The target was a DUF2442 domain-containing protein from Bacteroidales, possibly a single domain of it: MLKVTDVEYMGDYSLLCQFSDGKKKYVNLEPLLKYPMFAELKDKSLFTQFGLDGTIFWANGADIAPEFLYDKGTDYPPIAASLACSQGDCPPVSMQGRPQCF

The starting design was an antibody Fv with these heavy and light variable domains: VH: QVQLKESGPGILQPSQTLSLTCSFSGFSPYELVMLVSWIRQPSGKGLEWLAHISSTDRKLYNPSLKSRLKISKDTSNNQVFLKITSVDTADTATYYCVQQVVDYWGQGTSVTVSS VL: DIVLTQSPGSLAVSLGQRATISCRASESVSSETVSLLHWYQQKPGQPPKLLIYRASDRFSGIPDRFSGSGSRTDFTLTINPVEADDVATYYCQQSKNYPRTFGAGTKLEIK

The two are predicted to dock like this:
């Protein structure tokens, strides 16, 4: 059975979720805020006070099945982040072996 | 599109156990973010939240009735259940099940505890 | 438990006039940027229907003659102008703490 094993707040309404299969996914939860119960979490002081017990939950009773987070999440680290770091004036691989951007 | 329908015994006697069923229909996506609450209303009176259960089986009870309440679900049949033990006339009410995330209410089921 | 005190208990208003219903909480139901206070309308024989959530946000399909205001402990539902279809009982409800609690209701009538 799929479970969420770790969660990190990534700013705004996004979370980094780790799952029981070892995958990590970046999940933007802003689309849920149109529903009245999740709209209560537009206050980031409430949104960031999530708990973890097999999945993510909040004190107002909202929770999200792990399958939703898994299906809506994107892989982390995204391949595009490596490419974005090499765009513009970024030199070839730096002395530290990584592209230097920003 | 989400619909909820309550069913119950209609009438029961003091000291019996009240068993309520909430049957719901409609397409997910709501089943993955489901929170179903039971709320009751005595005739001509206000509303009292009783309990809720989430899609991941997280449960919470009103502390004032906690020892008498049991909430459960059968996900494969789209049903949520509430039991209230040792009923008395104060438990006479209309009982509603509610999909709390989107605020969809059933029509309610009338329960009378007669002496 | 957070106690919600509504006033008045009942209210008679002429068609086209303004109705104002008050809800006071025994402790703050607000966080930094949201108030967890909601308004419901209930007509006889029907379940409650959500009108306003988070103190001032109209629920889908609710006409703009319904408005809500307030913060922390003091909240107001305003109906302006009142129409015949508005005859109902109105409840405030808080979701800041469990158990979720409701006010005792305000019955609106047309005089």
């Amino acid at each position: 059975m799929l479970k969420v094993t770790d969660v990190e707040y990534m700013g705004d309404y996004s979370l980094l979720c780790q799952f029981s299969d070892g995958k990590k996914k970046y999940v933007n939860l802003e689309p849920l805020l149109k529903y009245p119960m999740f709209a209560e979490l537009k206050d980031k002081s409430l949104f960031t006070q999530f708990g973890l017990d097999g999945t993510i939950f909040w004190a107002n009773g909202a929770d999200i099945a792990p399958e939703f987070l898994y299906d809506k999440g994107t892989d982390y680290p995204p391949i595009a982040a490596s490419l974005a770091c090499s765009q513009g004036d970024c030199p070839p691989v730096s002395m530290q072996g990584r592209p230097q951007c920003f | 599109q989400v619909q909820l329908k309550e069913s119950g015994p209609g009438i029961l006697q003091p000291s019996q156990t009240l068993s309520l069923t909430c049957s719901f229909s409609g397409f997910s996506p709501y089943e993955l973010v489901m929170l179903v609450s039971w709320i009751r209303q005595p005739s001509g009176k206000g509303l009292e939240w009783l309990a809720h259960i989430s899609s991941t089986d997280r449960k919470l009870y009103n502390p004032s009735l906690k020892s008498r309440l049991k909430i459960s679900k059968d996900t494969s049949n789209n049903q949520v259940f509430l039991k209230i033990t040792s009923v008395d006339t104060a438990d006479t009410a209309t009982y509603y099940c509610v999909q709390q995330v989107v605020d969809y209410w059933g029509q309610g089921t009338s329960v009378t505890v007669s002496s | 438990d957070i106690v919600l005190t509504q006033s008045p208990g009942s209210l008679a208003v002429s068609l086209g006039q303004r109705a104002t219903i008050s809800c006071r909480a025994s402790e703050s139901v607000s966080s930094e940027t949201v108030s967890l206070l909601h308004w419901y309308q209930q007509k006889p024989g029907q379940p409650p229907k959500l009108l306003i959530y988070r103190a001032s946000d109209r629920f889908s399909g609710i006409p703009d003659r319904f408005s809500g205001s307030g913060s922390r402990t003091d909240f107001t539902l305003t109906i302006n102008p009142v129409e015949a279809d508005d005859v109902a009982t109105y409840y405030c409800q808080q979701s800041k703490n469990y158990p979720r609690t409701f006010g005792a209701g305000t019955k609106l009538e047309i005089k």

Residues are numbered sequentially along each chain, not by an antibody scheme. All structures and effects on binding were computed with a model, not measured.

The site combined short helices and loops. The heavy chain covered a hydrophobic patch around target Y35, M37, F38, I64 and F68 and made polar contacts with target D53 and D63. The light chain lay over target P36 and A39 and hydrogen-bonded to target E40, D43 and N60.

## Candidate 1

Heavy S54V + light L36V + light R100A was predicted to bind far worse than the starting design. Heavy S54 had hydrogen-bonded to target D63, light L36 had rested against target E40, and light R100 had bonded to the backbone of target N60. Valine and alanine side chains cannot form such bonds, a plausible cause, but the model found no reliable placement and no mutation could be singled out.

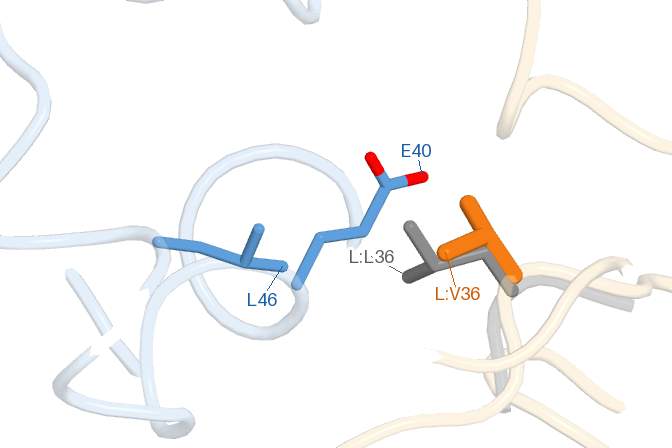
Light L36V near target E40 and L46, with the variant laid onto the earlier pose (old side chain gray, new one orange, target residues blue). These views use one predicted model apiece and draw its polar contacts as dashes; the text goes by what most predictions agree on, which may be fewer bonds.

## Candidate 2

With light V34L alone, predicted affinity was lower. The valine in CDR-L1 had touched target D43; the longer leucine kept that contact and reached target K42, while heavy Q100 lost touch with target M37. Extra hydrophobic bulk among charged residues may have offered little while disturbing the fit elsewhere.

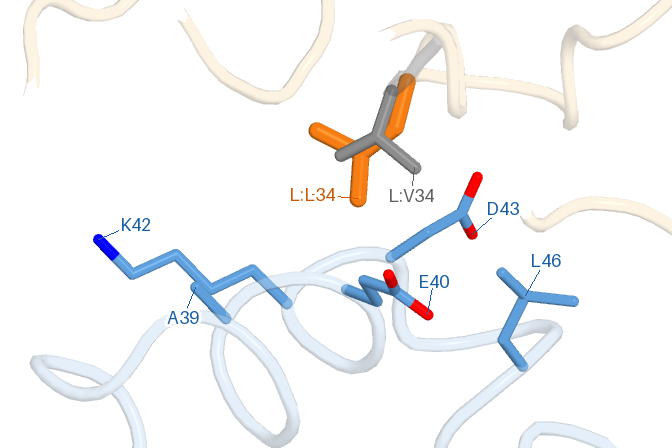
Light V34L beside target A39, E40, K42, D43 and L46.

## Candidate 3

Heavy L35F + heavy T56V + light S95T was expected to reduce affinity sharply. Heavy L35 had lain against target M37 and G61, heavy T56 had hydrogen-bonded to target D63, and light S95 to target E40. Crowding from the ring or added methyl, or loss of the heavy-chain hydroxyl, could have contributed, but the modelled complex was too uncertain to tell.

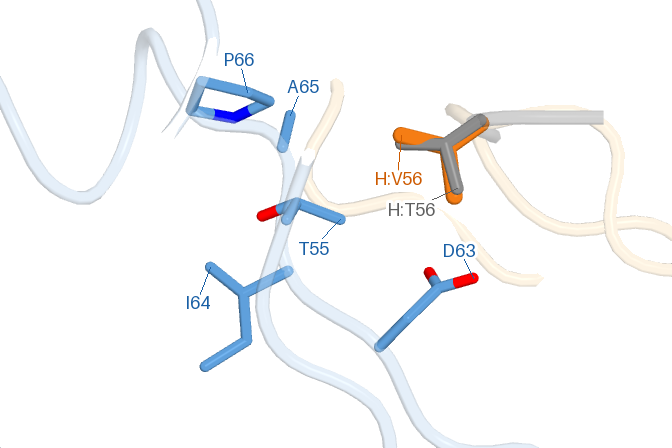
Heavy T56V with target T55, D63, I64, A65 and P66.

## Candidate 4

Light E32F was predicted to bind much worse. The glutamate had made a backbone hydrogen bond to target D43 while holding a like charge near it. Removing that charge might have seemed helpful, yet no trustworthy pose emerged. The contacts did not explain this, though an aromatic ring may suit this polar edge poorly.

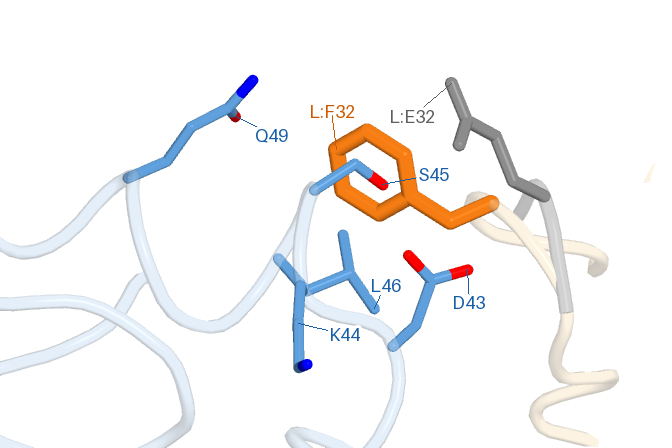
Light E32F laid onto the earlier pose, near target D43, K44, S45, L46 and Q49.

## Candidate 5

For heavy L32V + light R54H + light S95P, predicted affinity was far lower. Heavy L32 had joined target A65 through a backbone-to-backbone hydrogen bond and leaned on target A65 and F68; valine only grazed F68. Light H54 escaped the arginine's like-charge pairing with target K42 and bonded to the target E40 backbone, but proline gave up the bond from light S95 to E40. Heavy V101 also lost its backbone bond to target M37, so the losses probably outweighed the gains.

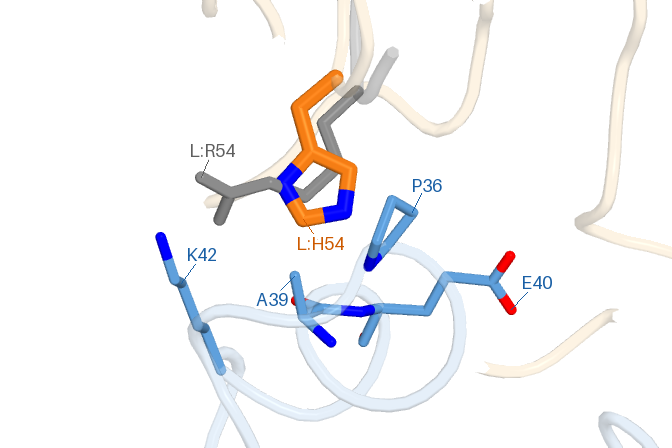
Light R54H among target P36, A39, E40 and K42.

## Candidate 6

Heavy Y30F + light S31G was expected to enhance affinity and became the best design so far. Phenylalanine stayed against target Y35, suggesting that the ring sufficed without its hydroxyl. Glycine gave up the serine's hydrogen bond to target D43 and contact with target L46, while neighbouring light E32 gained contact with target S45. A more flexible CDR-L1 may have settled better, but the two mutations were not separated.

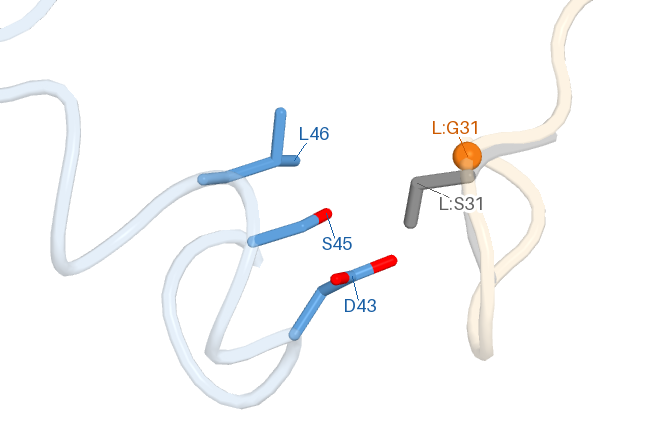
Light S31G near target D43, S45 and L46.

## Candidate 7

Heavy V101L + light E32S + light V34T was predicted to bind far worse than candidate 6. Heavy V101 in CDR-H3 had nestled among target Y35, M37 and F38, bonding backbone to backbone with M37, and both light residues had met target D43. Leucine may have overfilled that niche, but the variant could not be placed reliably, and both light positions had also fared badly when mutated alone.

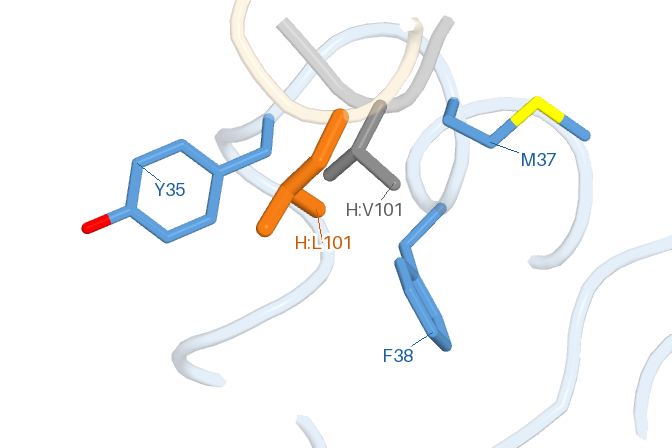
Heavy V101L against target Y35, M37 and F38.

## Candidate 8

Heavy T56Y left predicted affinity about unchanged and was not kept. The CDR-H2 threonine had touched target T55, D63 and A65 and hydrogen-bonded to D63. Tyrosine instead lay along target G54, T55 and P66, and light R100 lost its bond to target N60. The ring's new packing may have offset the lost polar contacts.

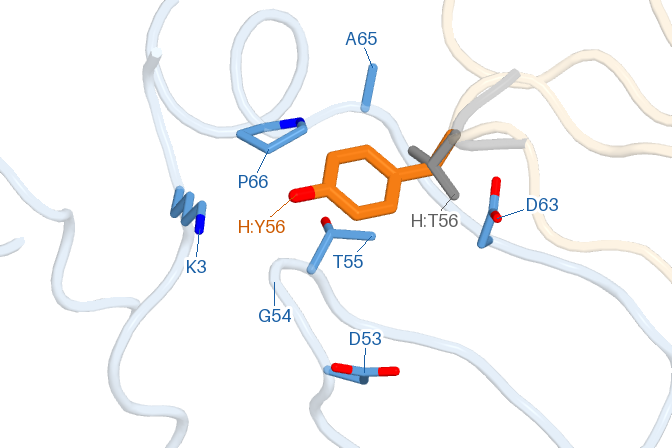
Heavy T56Y with target K3, D53, G54, T55, D63, A65 and P66.

## Candidate 9

Predicted affinity was higher with heavy V33I, which was carried forward as the best design so far. Valine and isoleucine, in CDR-H1, both contacted target F38, I64 and F68. With the same partners, the likely gain came from one extra carbon filling this hydrophobic pocket more fully while preserving the beta-branched shape.

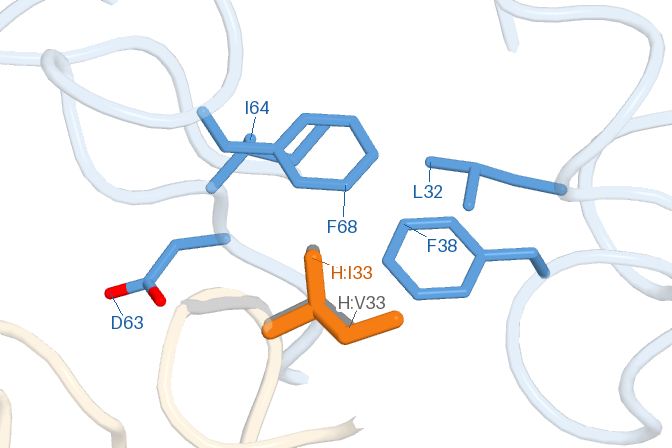
Heavy V33I beside target L32, F38, D63, I64 and F68.

## Candidate 10

Heavy L32F + light Y53K was expected to reduce affinity greatly relative to candidate 9. Phenylalanine reached target L32 and F68 but lost the backbone bond to target A65, and heavy I33 slipped away from target I64 and F68. Light Y53, a framework residue, had covered target P36 and A39, whereas lysine only brushed target E40. Either disruption could have been costly, and new contacts elsewhere apparently did not compensate.

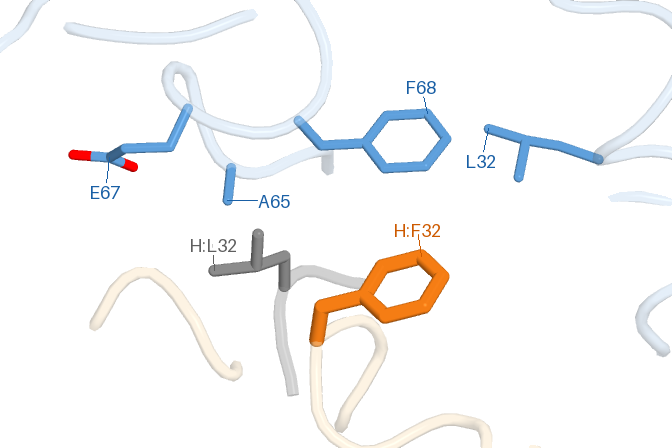
Heavy L32F near target L32, A65, E67 and F68.

## Candidate 11

Heavy L35V + light G31E + light Y98F was predicted to bind better and replaced candidate 9 as the best design so far. The smaller heavy V35 kept contact with target M37 but left target G61. Light F98 now lay against both target N60 and G61, without the tyrosine's hydrogen bond to the N60 backbone. Light E31 met target D43 and L46, despite sharing the aspartate's charge. Improved packing may have outweighed these polar costs, though no mutation could be credited individually.

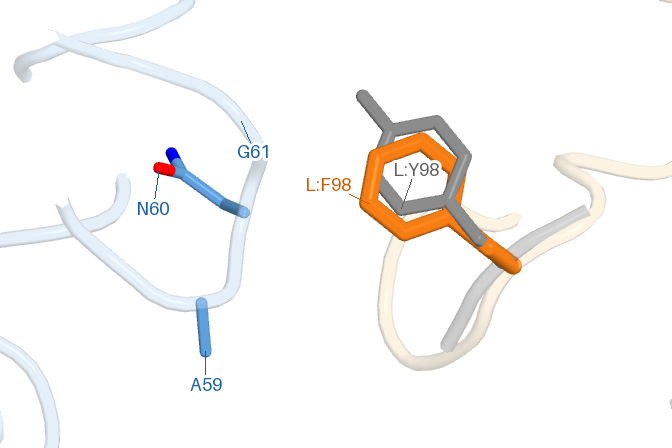
Light Y98F beside target A59, N60 and G61.

## Candidate 12

Against candidate 11, heavy V101A + light R54Y + light F59I had much lower predicted affinity. Alanine kept the backbone bond to target M37 but no longer reached target Y35 or F38. Light Y54 added hydrogen bonds to target E40 and the target P36 backbone, and light I59 still touched P36. Meanwhile, light E31 and E32 lost contacts with target D43. The new bonds seemingly could not make up for thinner hydrophobic packing and a loosened CDR-L1.

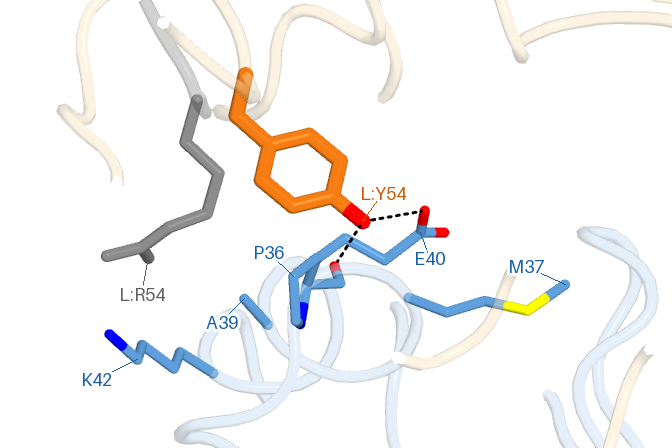
Light R54Y among target P36, M37, A39, E40 and K42.

## Candidate 13

Heavy F30Y + heavy L32A was expected to leave affinity about the same, so candidate 11 stayed. The restored tyrosine still met target Y35. Alanine lost packing with target A65 and E67 but kept the F68 contact and the backbone bond to A65, while heavy I33 traded target F68 for Y35. Valine and phenylalanine at heavy 32 had both lost that bond in much poorer candidates, hinting that it mattered more than the leucine's bulk.

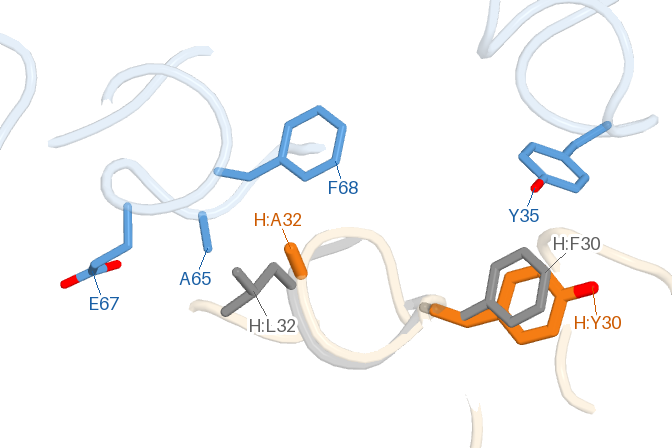
Heavy L32A and heavy F30Y with target Y35, A65, E67 and F68.

## Candidate 14

Heavy I33V + heavy Q100G + light E31S was predicted to bind far worse, and its pose was unresolved. Two mutations restored starting residues, one in the pocket at target F38, I64 and F68 and one beside target D43. The untried one, heavy Q100G, removed a side chain touching target M37 and may have made CDR-H3 too flexible, but it was not tested alone.

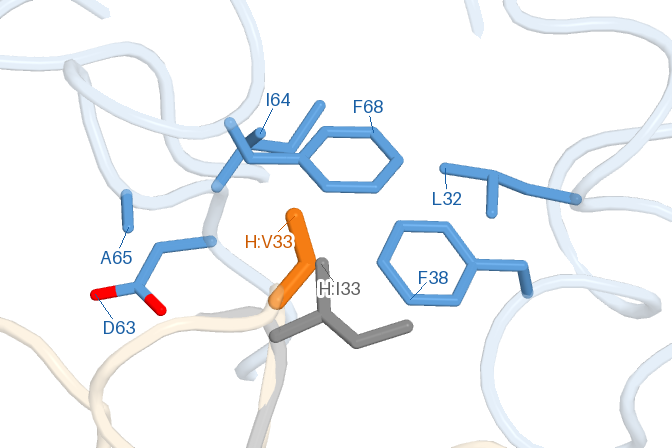
Heavy I33V near target L32, F38, D63, I64, A65 and F68.

## Candidate 15

Predicted affinity fell steeply with light R54E + light R100H, and the antibody shifted position. Light R54 had sat on target A39 near K42, so reversing its charge looked attractive. Instead, glutamate hydrogen-bonded to target S82 and formed a salt bridge with target R98. Histidine left the target N60 backbone for target A84 and C85, and CDR-L1 lost contacts with target D43. The new contacts with the target's C-terminal stretch appeared to be a poor substitute.

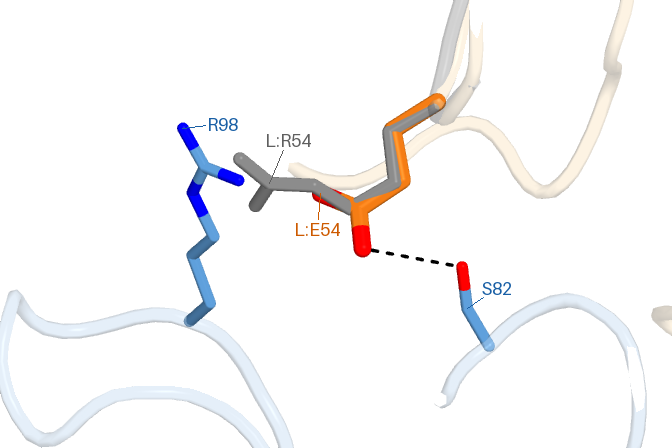
Light R54E with target S82 and R98, the old binder laid onto the new pose.

## The resulting design

Candidate 11 was the best overall, carrying heavy Y30F + V33I + L35V and light S31E + Y98F relative to the start. It was predicted to bind far better than the starting design, with a confidently modelled interface.

Its sequences were: VH: QVQLKESGPGILQPSQTLSLTCSFSGFSPFELIMVVSWIRQPSGKGLEWLAHISSTDRKLYNPSLKSRLKISKDTSNNQVFLKITSVDTADTATYYCVQQVVDYWGQGTSVTVSS VL: DIVLTQSPGSLAVSLGQRATISCRASESVSEETVSLLHWYQQKPGQPPKLLIYRASDRFSGIPDRFSGSGSRTDFTLTINPVEADDVATYYCQQSKNFPRTFGAGTKLEIK

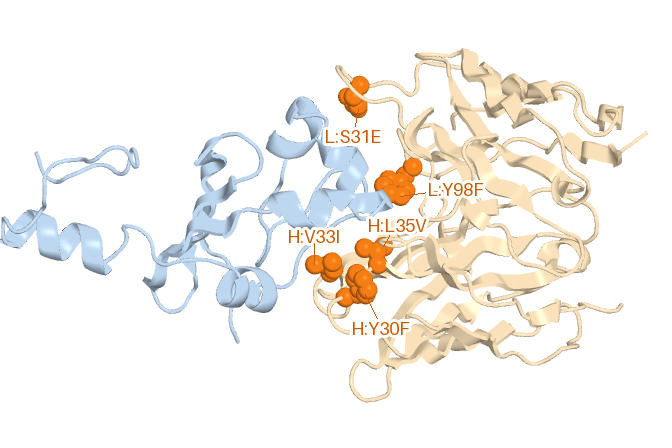
The whole final complex, with the target pale blue, the binder pale orange and side chains that differ from the start as orange spheres.

## What the target wants

The predictions favored closely fitted hydrophobic side chains on the central patch: isoleucine at heavy 33 against target F38, I64 and F68, the only gain traced to one mutation, valine at heavy 101 against target Y35 and F38, and an aromatic ring at heavy 30. Backbone bonds from heavy 32 to target A65 and from heavy 101 to target M37 were retained, with leucine or alanine acceptable at heavy 32. Heavy V35, light E31 and light F98 were favored as a set.

Around that patch, the favored designs kept heavy S54 and R58 facing target D63 and D53, light H38 and S95 bonded to target E40, light Y53 over target P36, and the CDR-L1 backbone against target D43. Heavy 56 accepted threonine or tyrosine.

The predictions argued most directly against phenylalanine at light 32 and leucine at light 34. Changes to heavy Q100 and V101 and to light R54, S95 and R100 also fared badly, though only in combinations. No candidate that replaced light E32 or R54 improved, so an apparent like-charge clash was not reason enough to mutate a residue.